Scientist: The target is an acyl carrier protein from Mumia, or possibly one domain of it. What is the site like?

Colleague: It combines helical surface with a proline-rich N-terminal stretch and a nearby loop.

Scientist: The target sequence is MQTPPPSVVDEIASIVDQIIPTRDDGALNPSSSFVDDLRMERPALGELALAIEERFGVRVPEEALAGTVGDVVALVERELASG

The starting antibody Fv is VH: EVQLQESGPSLVKPSQTLSLTCSVTGDSVTRLYRSWIRKFPGNKLEYMGYIDRDGDTYYHPSLKSRISITRDTSKNQYYLQLNSVTTEDTATYYCASMHGYVWGAGTTVTVSS VL: DIVLTQSPATLSVTPGDSVSLSCRASQSVSWRLHWYQQKSHESPRLLIKYASLSISGIPSRFSGSGSGTDFTLSINSVETEDFGMYFCQQEDNWPYTFGGGTKLEIK

Modelled complex:
């Protein structure tokens, strides 16, 4: 039985877990900051942007990764919904 | 600009099959998860189901025995089929993107003898 | 199925009033709660995602708060174009469900 696909937030959380697998279980939420809360450095942010592009077909500019998970989710969902 | 537009009959008799088409313009039908949602008289909304990018379908459990969501990539359309309708299926039917950003205008279907 | 209970069912206000609409879930949906507006003869319009995430193109007078089971949509200084139906929707567990709606109407 197939389960429904996860939300964009859940998919991004899964990608982050793959990139920094030693992170404790803390729930990723829209207010989490990639740099400040998740402590991601440029190499990891680069991997994140590429993985998001591979998974969603949406290019994530570097300035979006300076913000929160919610900022990136909003960008991804808006691009997925626009023509 | 992405647009979704529902089409199909406005009147269906009980026990028949309701068939609706959603035409997608400005986007590929396979790029997003595509949903069917209905609004009953009295403003109750029901998320009927959706078809994902790979063509896998997810249905509301109460509808699973009689619902089918399909698509045709060559026509850039996706479809709702609801079998064995009753008057309780009278509603306005919407096609929508799963993420909620784009909705069709809706089409009202009355099930009546 | 997760039941979403919206209150009040109807809210009568004068333009310029500030209002709060409640949505309560039968079990925790964490932050996976969204708000929609539907005006007469229109399709639903997404206002707020993930309890509090602002949507581009939506007036800043709309804001959301809450988590778990208790959620609020706030409209600061209601405008005449805001009258209509408001629905919450959860995407925490399948099937996804909607609240019964709150009708915002002119007093």
């Amino acid at each position: 039985m197939q389960t429904p696909p996860p939300s964009v937030v859940d998919e991004i959380a899964s990608i982050v877990d793959q990139i920094i697998p030693t992170r404790d279980d803390g729930a990723l939420n829209p207010s989490s900051s990639f740099v400040d809360d998740l402590r991601m450095e440029r190499p990891a942010l680069g991997e994140l942007a590429l993985a998001i592009e591979e998974r969603f077909g949406v290019r994530v500019p570097e300035e979006a990764l300076a913000g929160t998970v919610g900022d990136v989710v909003a960008l991804v969902e808006r691009e997925l919904a626009s023509g | 600009e992405v647009q979704l537009q529902e089409s199909g009959p406005s009147l269906v008799k009980p026990s028949q099959t309701l068939s609706l088409t959603c035409s997608v313009t400005g986007d590929s039908v396979t790029r997003l998860y595509r949903s069917w949602i209905r609004k009953f008289p009295g403003n109750k909304l029901e998320y009927m189901g959706y078809i994902d990018r790979d063509g896998d379908t997810y249905y509301h459990p109460s509808l699973k025995s009689r619902i089918s969501i399909t698509r045709d990539t060559s026509k850039n359309q996706y479809y709702l089929q609801l079998n064995s309708v009753t008057t309780e299926d009278t509603a306005t039917y919407y096609c929508a993107s799963m993420h909620g950003y784009v909705w069709g205008a809706g089409t009202t279907v009355t099930v009546s003898s | 199925d997760i039941v979403l209970t919206q209150s009040p069912a109807t809210l009568s206000v004068t333009p310029g009033d500030s209002v709060s609409l409640s949505c309560r879930a039968s079990q925790s949906v964490s932050w996976r709660l969204h708000w929609y507006q539907q005006k007469s003869h229109e399709s639903p319009r997404l206002l707020i995602k993930y309890a509090s995430l602002s949507i581009s193109g939506i007036p800043s007078r709309f804001s959301g708060s809450g988590s778990g089971t208790d959620f609020t949509l706030s409209i600061n200084s209601v405008e005449t174009e805001d009258f209509g139906m408001y629905f919450c929707q959860q995407e925490d567990n399948w099937p996804y469900t909607f609240g019964g709606g709150t009708k915002l109407e002119i007093k």

Colleague: Numbering is sequential along each chain. H: and L: mark the binder's heavy and light chains, and unprefixed residues are the target's. All structures and binding outcomes here are predictions, with no measurements behind them.

Scientist: What does Y to D at position H:101, in CDR-H3, do?

Colleague: The mutant is expected to be a far weaker binder. The tyrosine hydrogen-bonds to E77 and lies against E77 and A81. With aspartate, no reliable pose emerges, perhaps because a short acid cannot replace that ring.

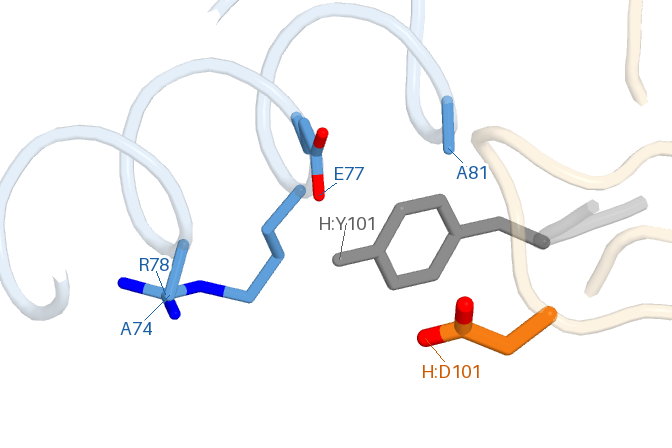
Y to D at H:101 near E77 and A81, with the old side chain gray, the new orange and target residues blue. In every panel, a dashed line is a polar contact in that particular model; the description keeps to bonds found in a majority of the models.

Scientist: And R to T at H:31, in CDR-H1, with Y to L at H:101?

Colleague: Binding is much less likely, by the model. The arginine's hydrogen bonds to the L80 and S82 backbone are at stake alongside the tyrosine's contacts, but the mutant has no dependable pose, and the blame cannot be divided.

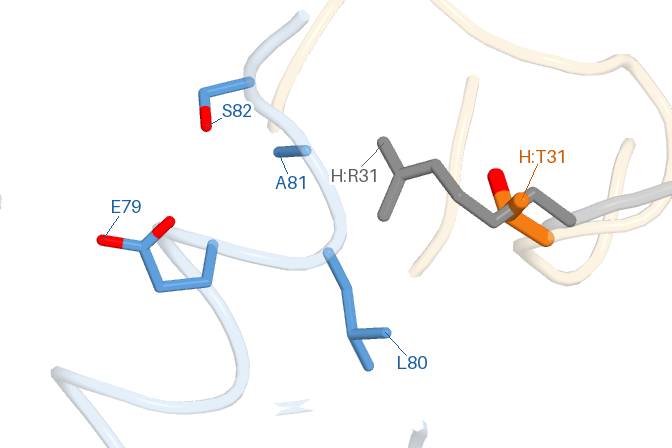
R to T at H:31 near L80 and S82, with the mutant overlaid on the earlier pose.

Scientist: What about Y to L at H:50, in CDR-H2?

Colleague: This is expected to be a stronger binder, and becomes the parent sequence. The tyrosine rests on P5, whereas leucine only grazes P4, and L:W31 loses its N29 contact. The contacts don't explain the gain.

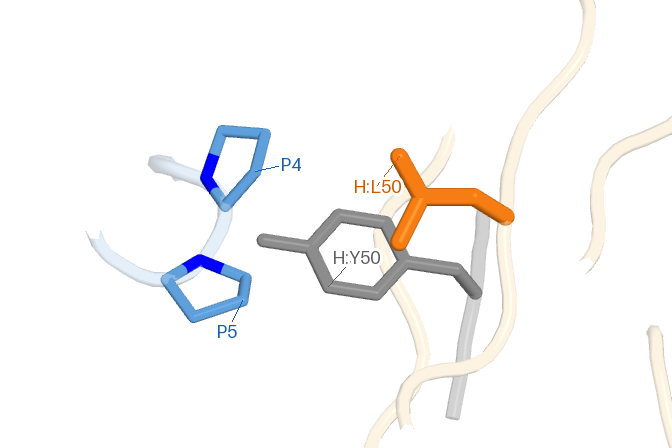
Y to L at H:50 beside P4 and P5.

Scientist: Next, L to W at H:32 with K to H at framework position L:49?

Colleague: Predicted binding is about unchanged, so neither is kept. Tryptophan reaches beyond L80 to V8 and F56, while histidine turns a salt bridge with E77 into a hydrogen bond. A gain and a loss may cancel.

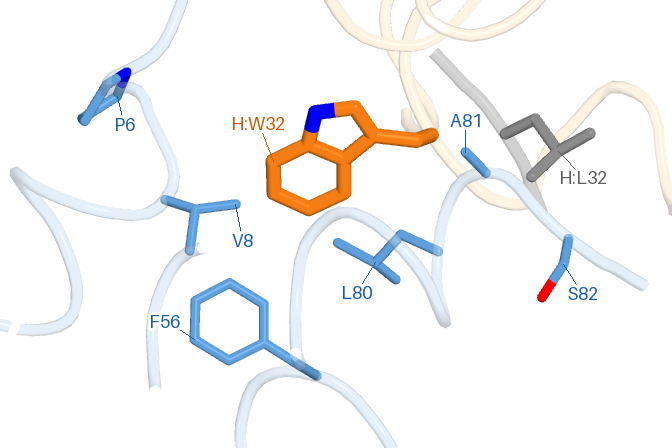
L to W at H:32 among V8, F56 and L80.

Scientist: How does Y to S at L:50, in CDR-L2, fare?

Colleague: The model makes it far less likely to bind and finds no convincing pose. The tyrosine covers V9, P30 and V73 and hydrogen-bonds to E77. Serine keeps a hydroxyl but presumably lacks the reach and nonpolar surface.

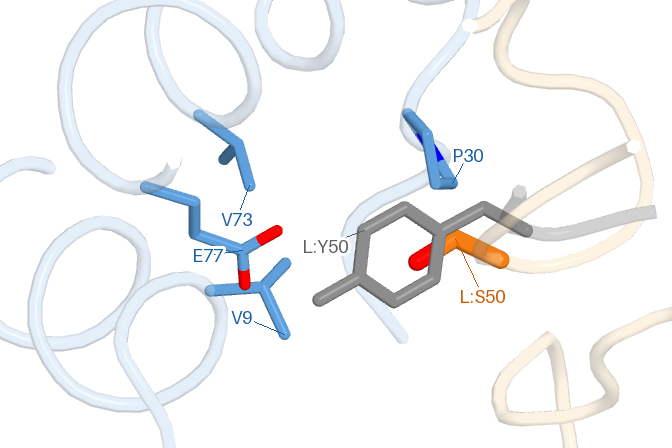
Y to S at L:50 near V9, P30, V73 and E77.

Scientist: And D to N at H:52 with Y to K at H:101?

Colleague: A much weaker binder is expected, with no trustworthy pose. In the parent sequence, H:D52 touches P5, and H:Y101 contacts E77, R78 and A81. Lysine could in principle pair with E77, but this combination shows no benefit.

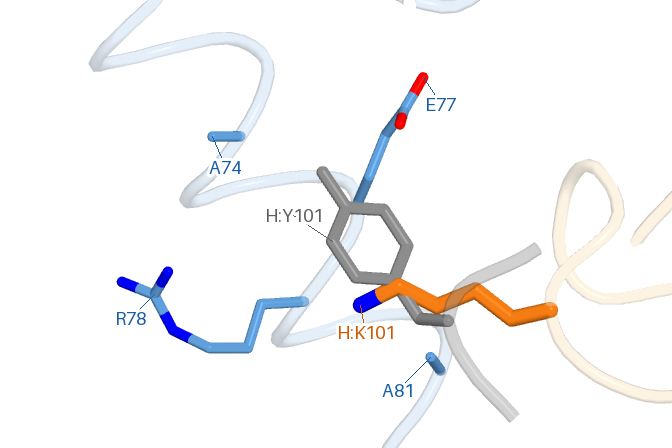
Y to K at H:101 near E77, R78 and A81.

Scientist: What of R to K at H:31 with R to N at H:53?

Colleague: The mutant is about as likely to bind, by the model, and the parent sequence stays. Lysine settles against L80, replacing the arginine's G83 contact and hydrogen bond to the E79 backbone. Asparagine gives up faint contacts with R55 and L80. Neither arginine seems essential.

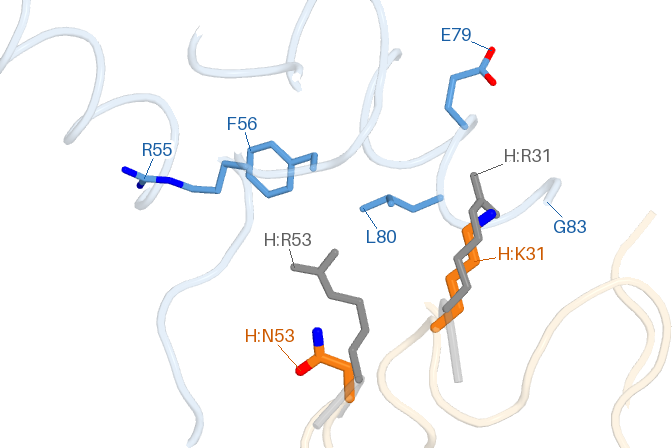
R to K at H:31 and R to N at H:53, near R55, E79, L80 and G83.

Scientist: Then Y to L at H:33 with Y to D at H:101?

Colleague: It is expected to be a weaker binder. Leucine preserves the P5 contact, but aspartate loses the E77 hydrogen bond and merely brushes E77 and A81, making it the likelier cause.

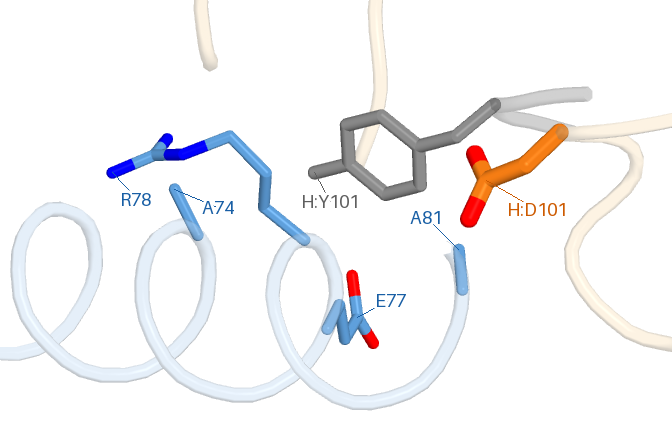
Y to D at H:101 beside E77, R78 and A81.

Scientist: And Y to D at H:101 alone, in this parent sequence?

Colleague: Binding becomes far less likely, by the model, with no reliable pose once the ring leaves E77, R78 and A81. This substitution suffices to do harm, though the contacts don't explain why the double mutant suffers less.

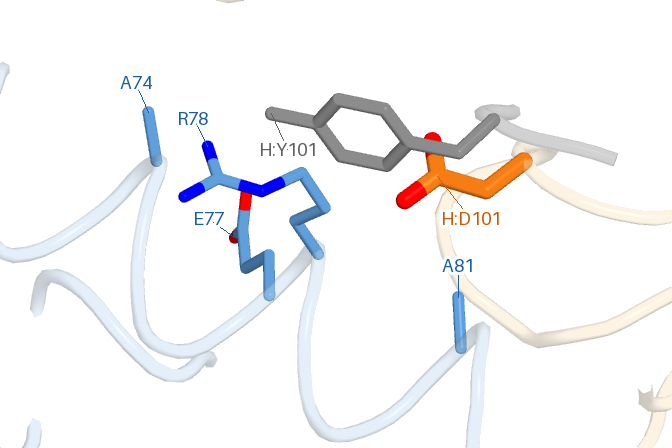
Y to D at H:101 near A74, E77, R78 and A81.

Scientist: What about R to K at H:53 with W to L at L:94, in CDR-L3?

Colleague: A stronger binder is expected, and both substitutions enter the parent sequence. Leucine keeps the tryptophan's P4 contact and adds Q2, although H:Y58 lets go of T3 and P4. Lysine makes no lasting contact, where arginine skims R55 and L80. Leucine may fit the N-terminal stretch better, but neither substitution appears alone.

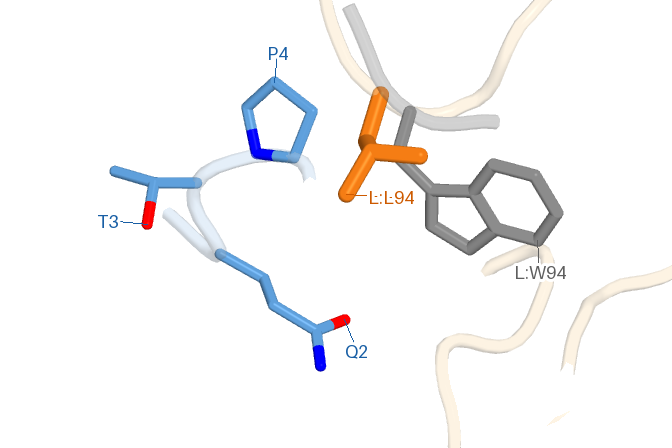
W to L at L:94 beside Q2, T3 and P4.

Scientist: Now Y to L at H:101 with Y to E at L:50?

Colleague: This mutant is much less likely to bind, by the model. Leucine still touches E77 but loses A81. Glutamate gives up V9, V73 and the E77 hydrogen bond, and puts negative charge beside E77. Lost packing and repulsion probably both contribute.

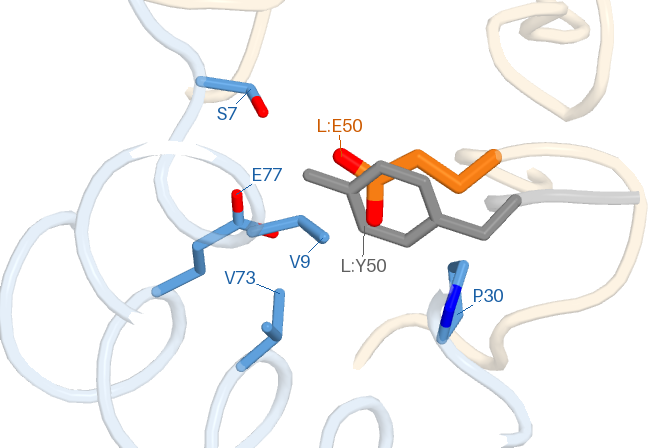
Y to E at L:50 near V9, V73 and E77.

Scientist: And H to E at H:99, in CDR-H3?

Colleague: It is expected to bind about equally well, and is not kept. Histidine lies against E77 and L80; glutamate retains only E77, like charge against like. New contacts, H:V2 with A81 and L:K49 with E77, may compensate.

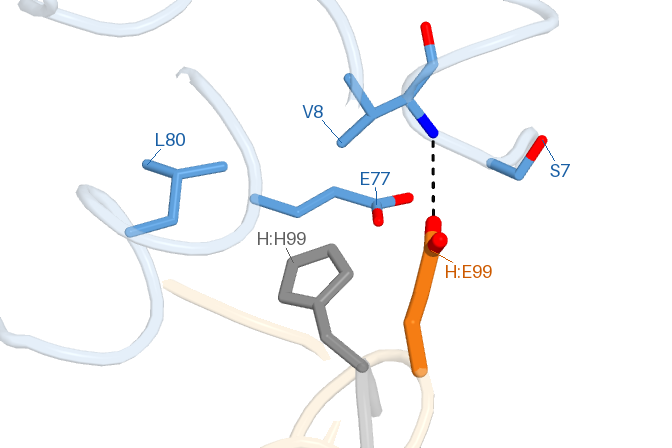
H to E at H:99 near E77 and L80.

Scientist: What follows from T to Q at H:57 with Y to N at L:50?

Colleague: The prediction is a weaker binder. Either residue at H:57 scarcely reaches Q2. Asparagine only brushes P30 and V73 and loses the E77 hydrogen bond, so the missing ring is again the probable cause.

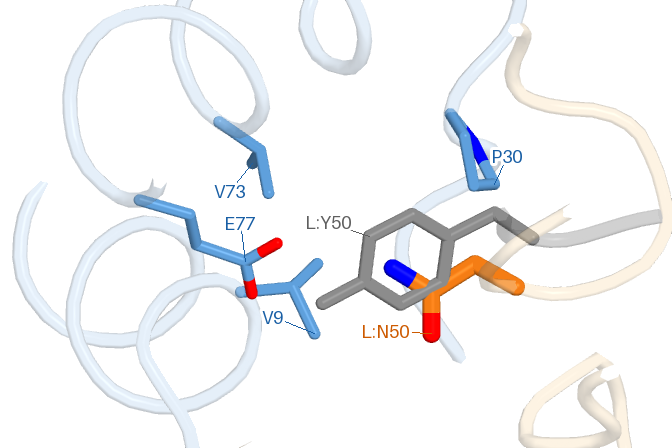
Y to N at L:50 near V9, P30, V73 and E77.

Scientist: And R to W at H:31 with T to S at H:57?

Colleague: The model rates it less likely to bind. Tryptophan leans on F56, abandoning G83 and L80, including the backbone hydrogen bond, and H:Y101 loses A81. Serine drops a faint Q2 contact. The hold on the target's C-terminal end may loosen, though either substitution could contribute.

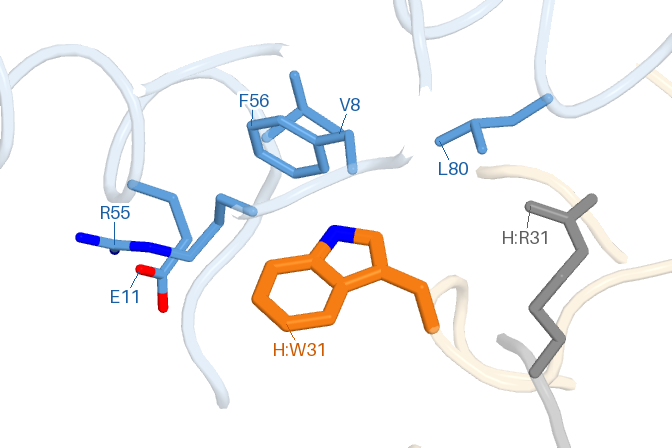
R to W at H:31 near F56 and L80, with the old binder overlaid on the new pose.

Scientist: How about Y to R at L:50?

Colleague: Expect a far weaker binder, for which no credible pose appears. Arginine complements E77 in charge, but is presumably a poor substitute for a ring lying over V9 and V73.

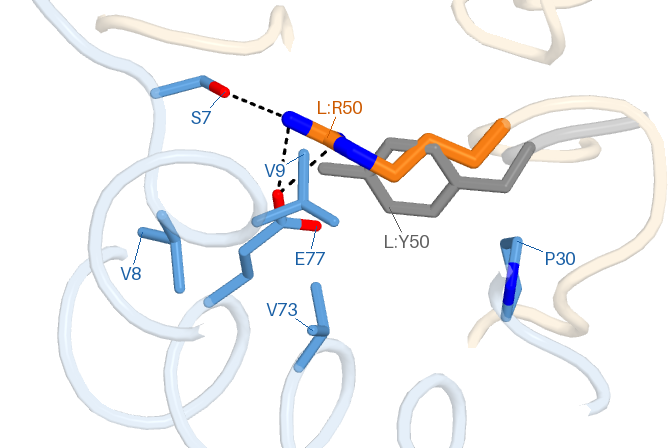
Y to R at L:50 near V9, V73 and E77.

Scientist: And Y to D at H:101 in the current parent sequence?

Colleague: Once more, it is far less likely to bind, by the model. Packing against E77 and A81 gives way to like charges close together at E77. L:Y50 also loses V73 and L:L53 loses A74, suggesting that the disturbance spreads.

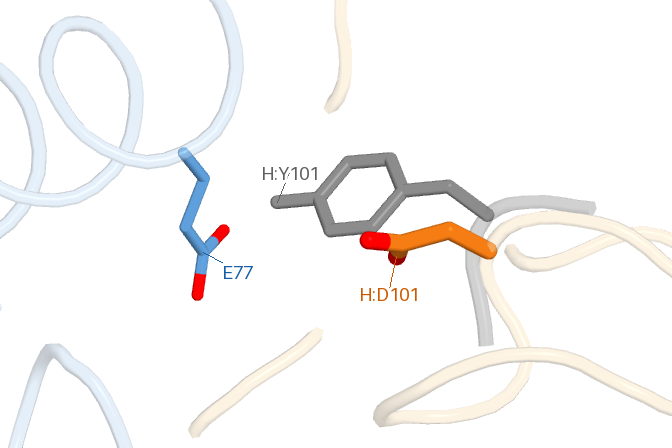
Y to D at H:101 near E77, with the old binder overlaid on the new pose.

Scientist: What about T to S at H:57 with L to M at L:94?

Colleague: That is expected to be a weaker binder. Serine's backbone hydrogen-bonds to Q2, and H:Y58 regains T3 and P4. However, methionine keeps only P4, losing Q2, while L:Y96 loses P4 and L:S56 its packing against R78. The substitutions' effects cannot be separated.

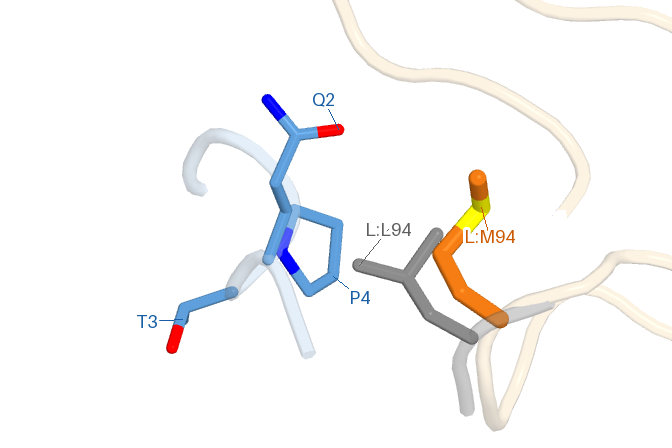
L to M at L:94 beside Q2, T3 and P4.

Scientist: Which design is best overall?

Colleague: The one carrying H:L50, H:K53 and L:L94. It is expected to be a far stronger binder than the start, with moderate confidence in the modelled interface. Its sequence is VH: EVQLQESGPSLVKPSQTLSLTCSVTGDSVTRLYRSWIRKFPGNKLEYMGLIDKDGDTYYHPSLKSRISITRDTSKNQYYLQLNSVTTEDTATYYCASMHGYVWGAGTTVTVSS VL: DIVLTQSPATLSVTPGDSVSLSCRASQSVSWRLHWYQQKSHESPRLLIKYASLSISGIPSRFSGSGSGTDFTLSINSVETEDFGMYFCQQEDNLPYTFGGGTKLEIK

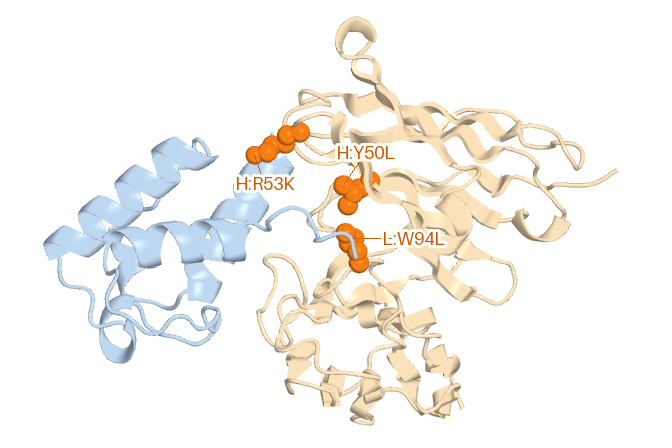
The final complex, with the target pale blue, the binder pale orange and changed side chains as orange spheres.

Scientist: So what does this target want?

Colleague: The predictions favor tyrosines around E77: L:Y50 hydrogen-bonding to it while covering V9 and V73, and H:Y101 lying against it and A81. Every mutant replacing either fares worse, even with a positive charge. Salt bridges from L:K49 to E77 and L:R32 to D10 support them, with L:W31 over V9 and P30.

Beside P4 and P5, the predictions favor leucine over the original aromatics at H:50 and, less certainly, L:94. Near L80, arginine or lysine seems to suit H:31, while H:32 and H:99 appear tolerant. Above all, they argue against giving up either tyrosine beside E77, particularly for aspartate at H:101 or serine or arginine at L:50.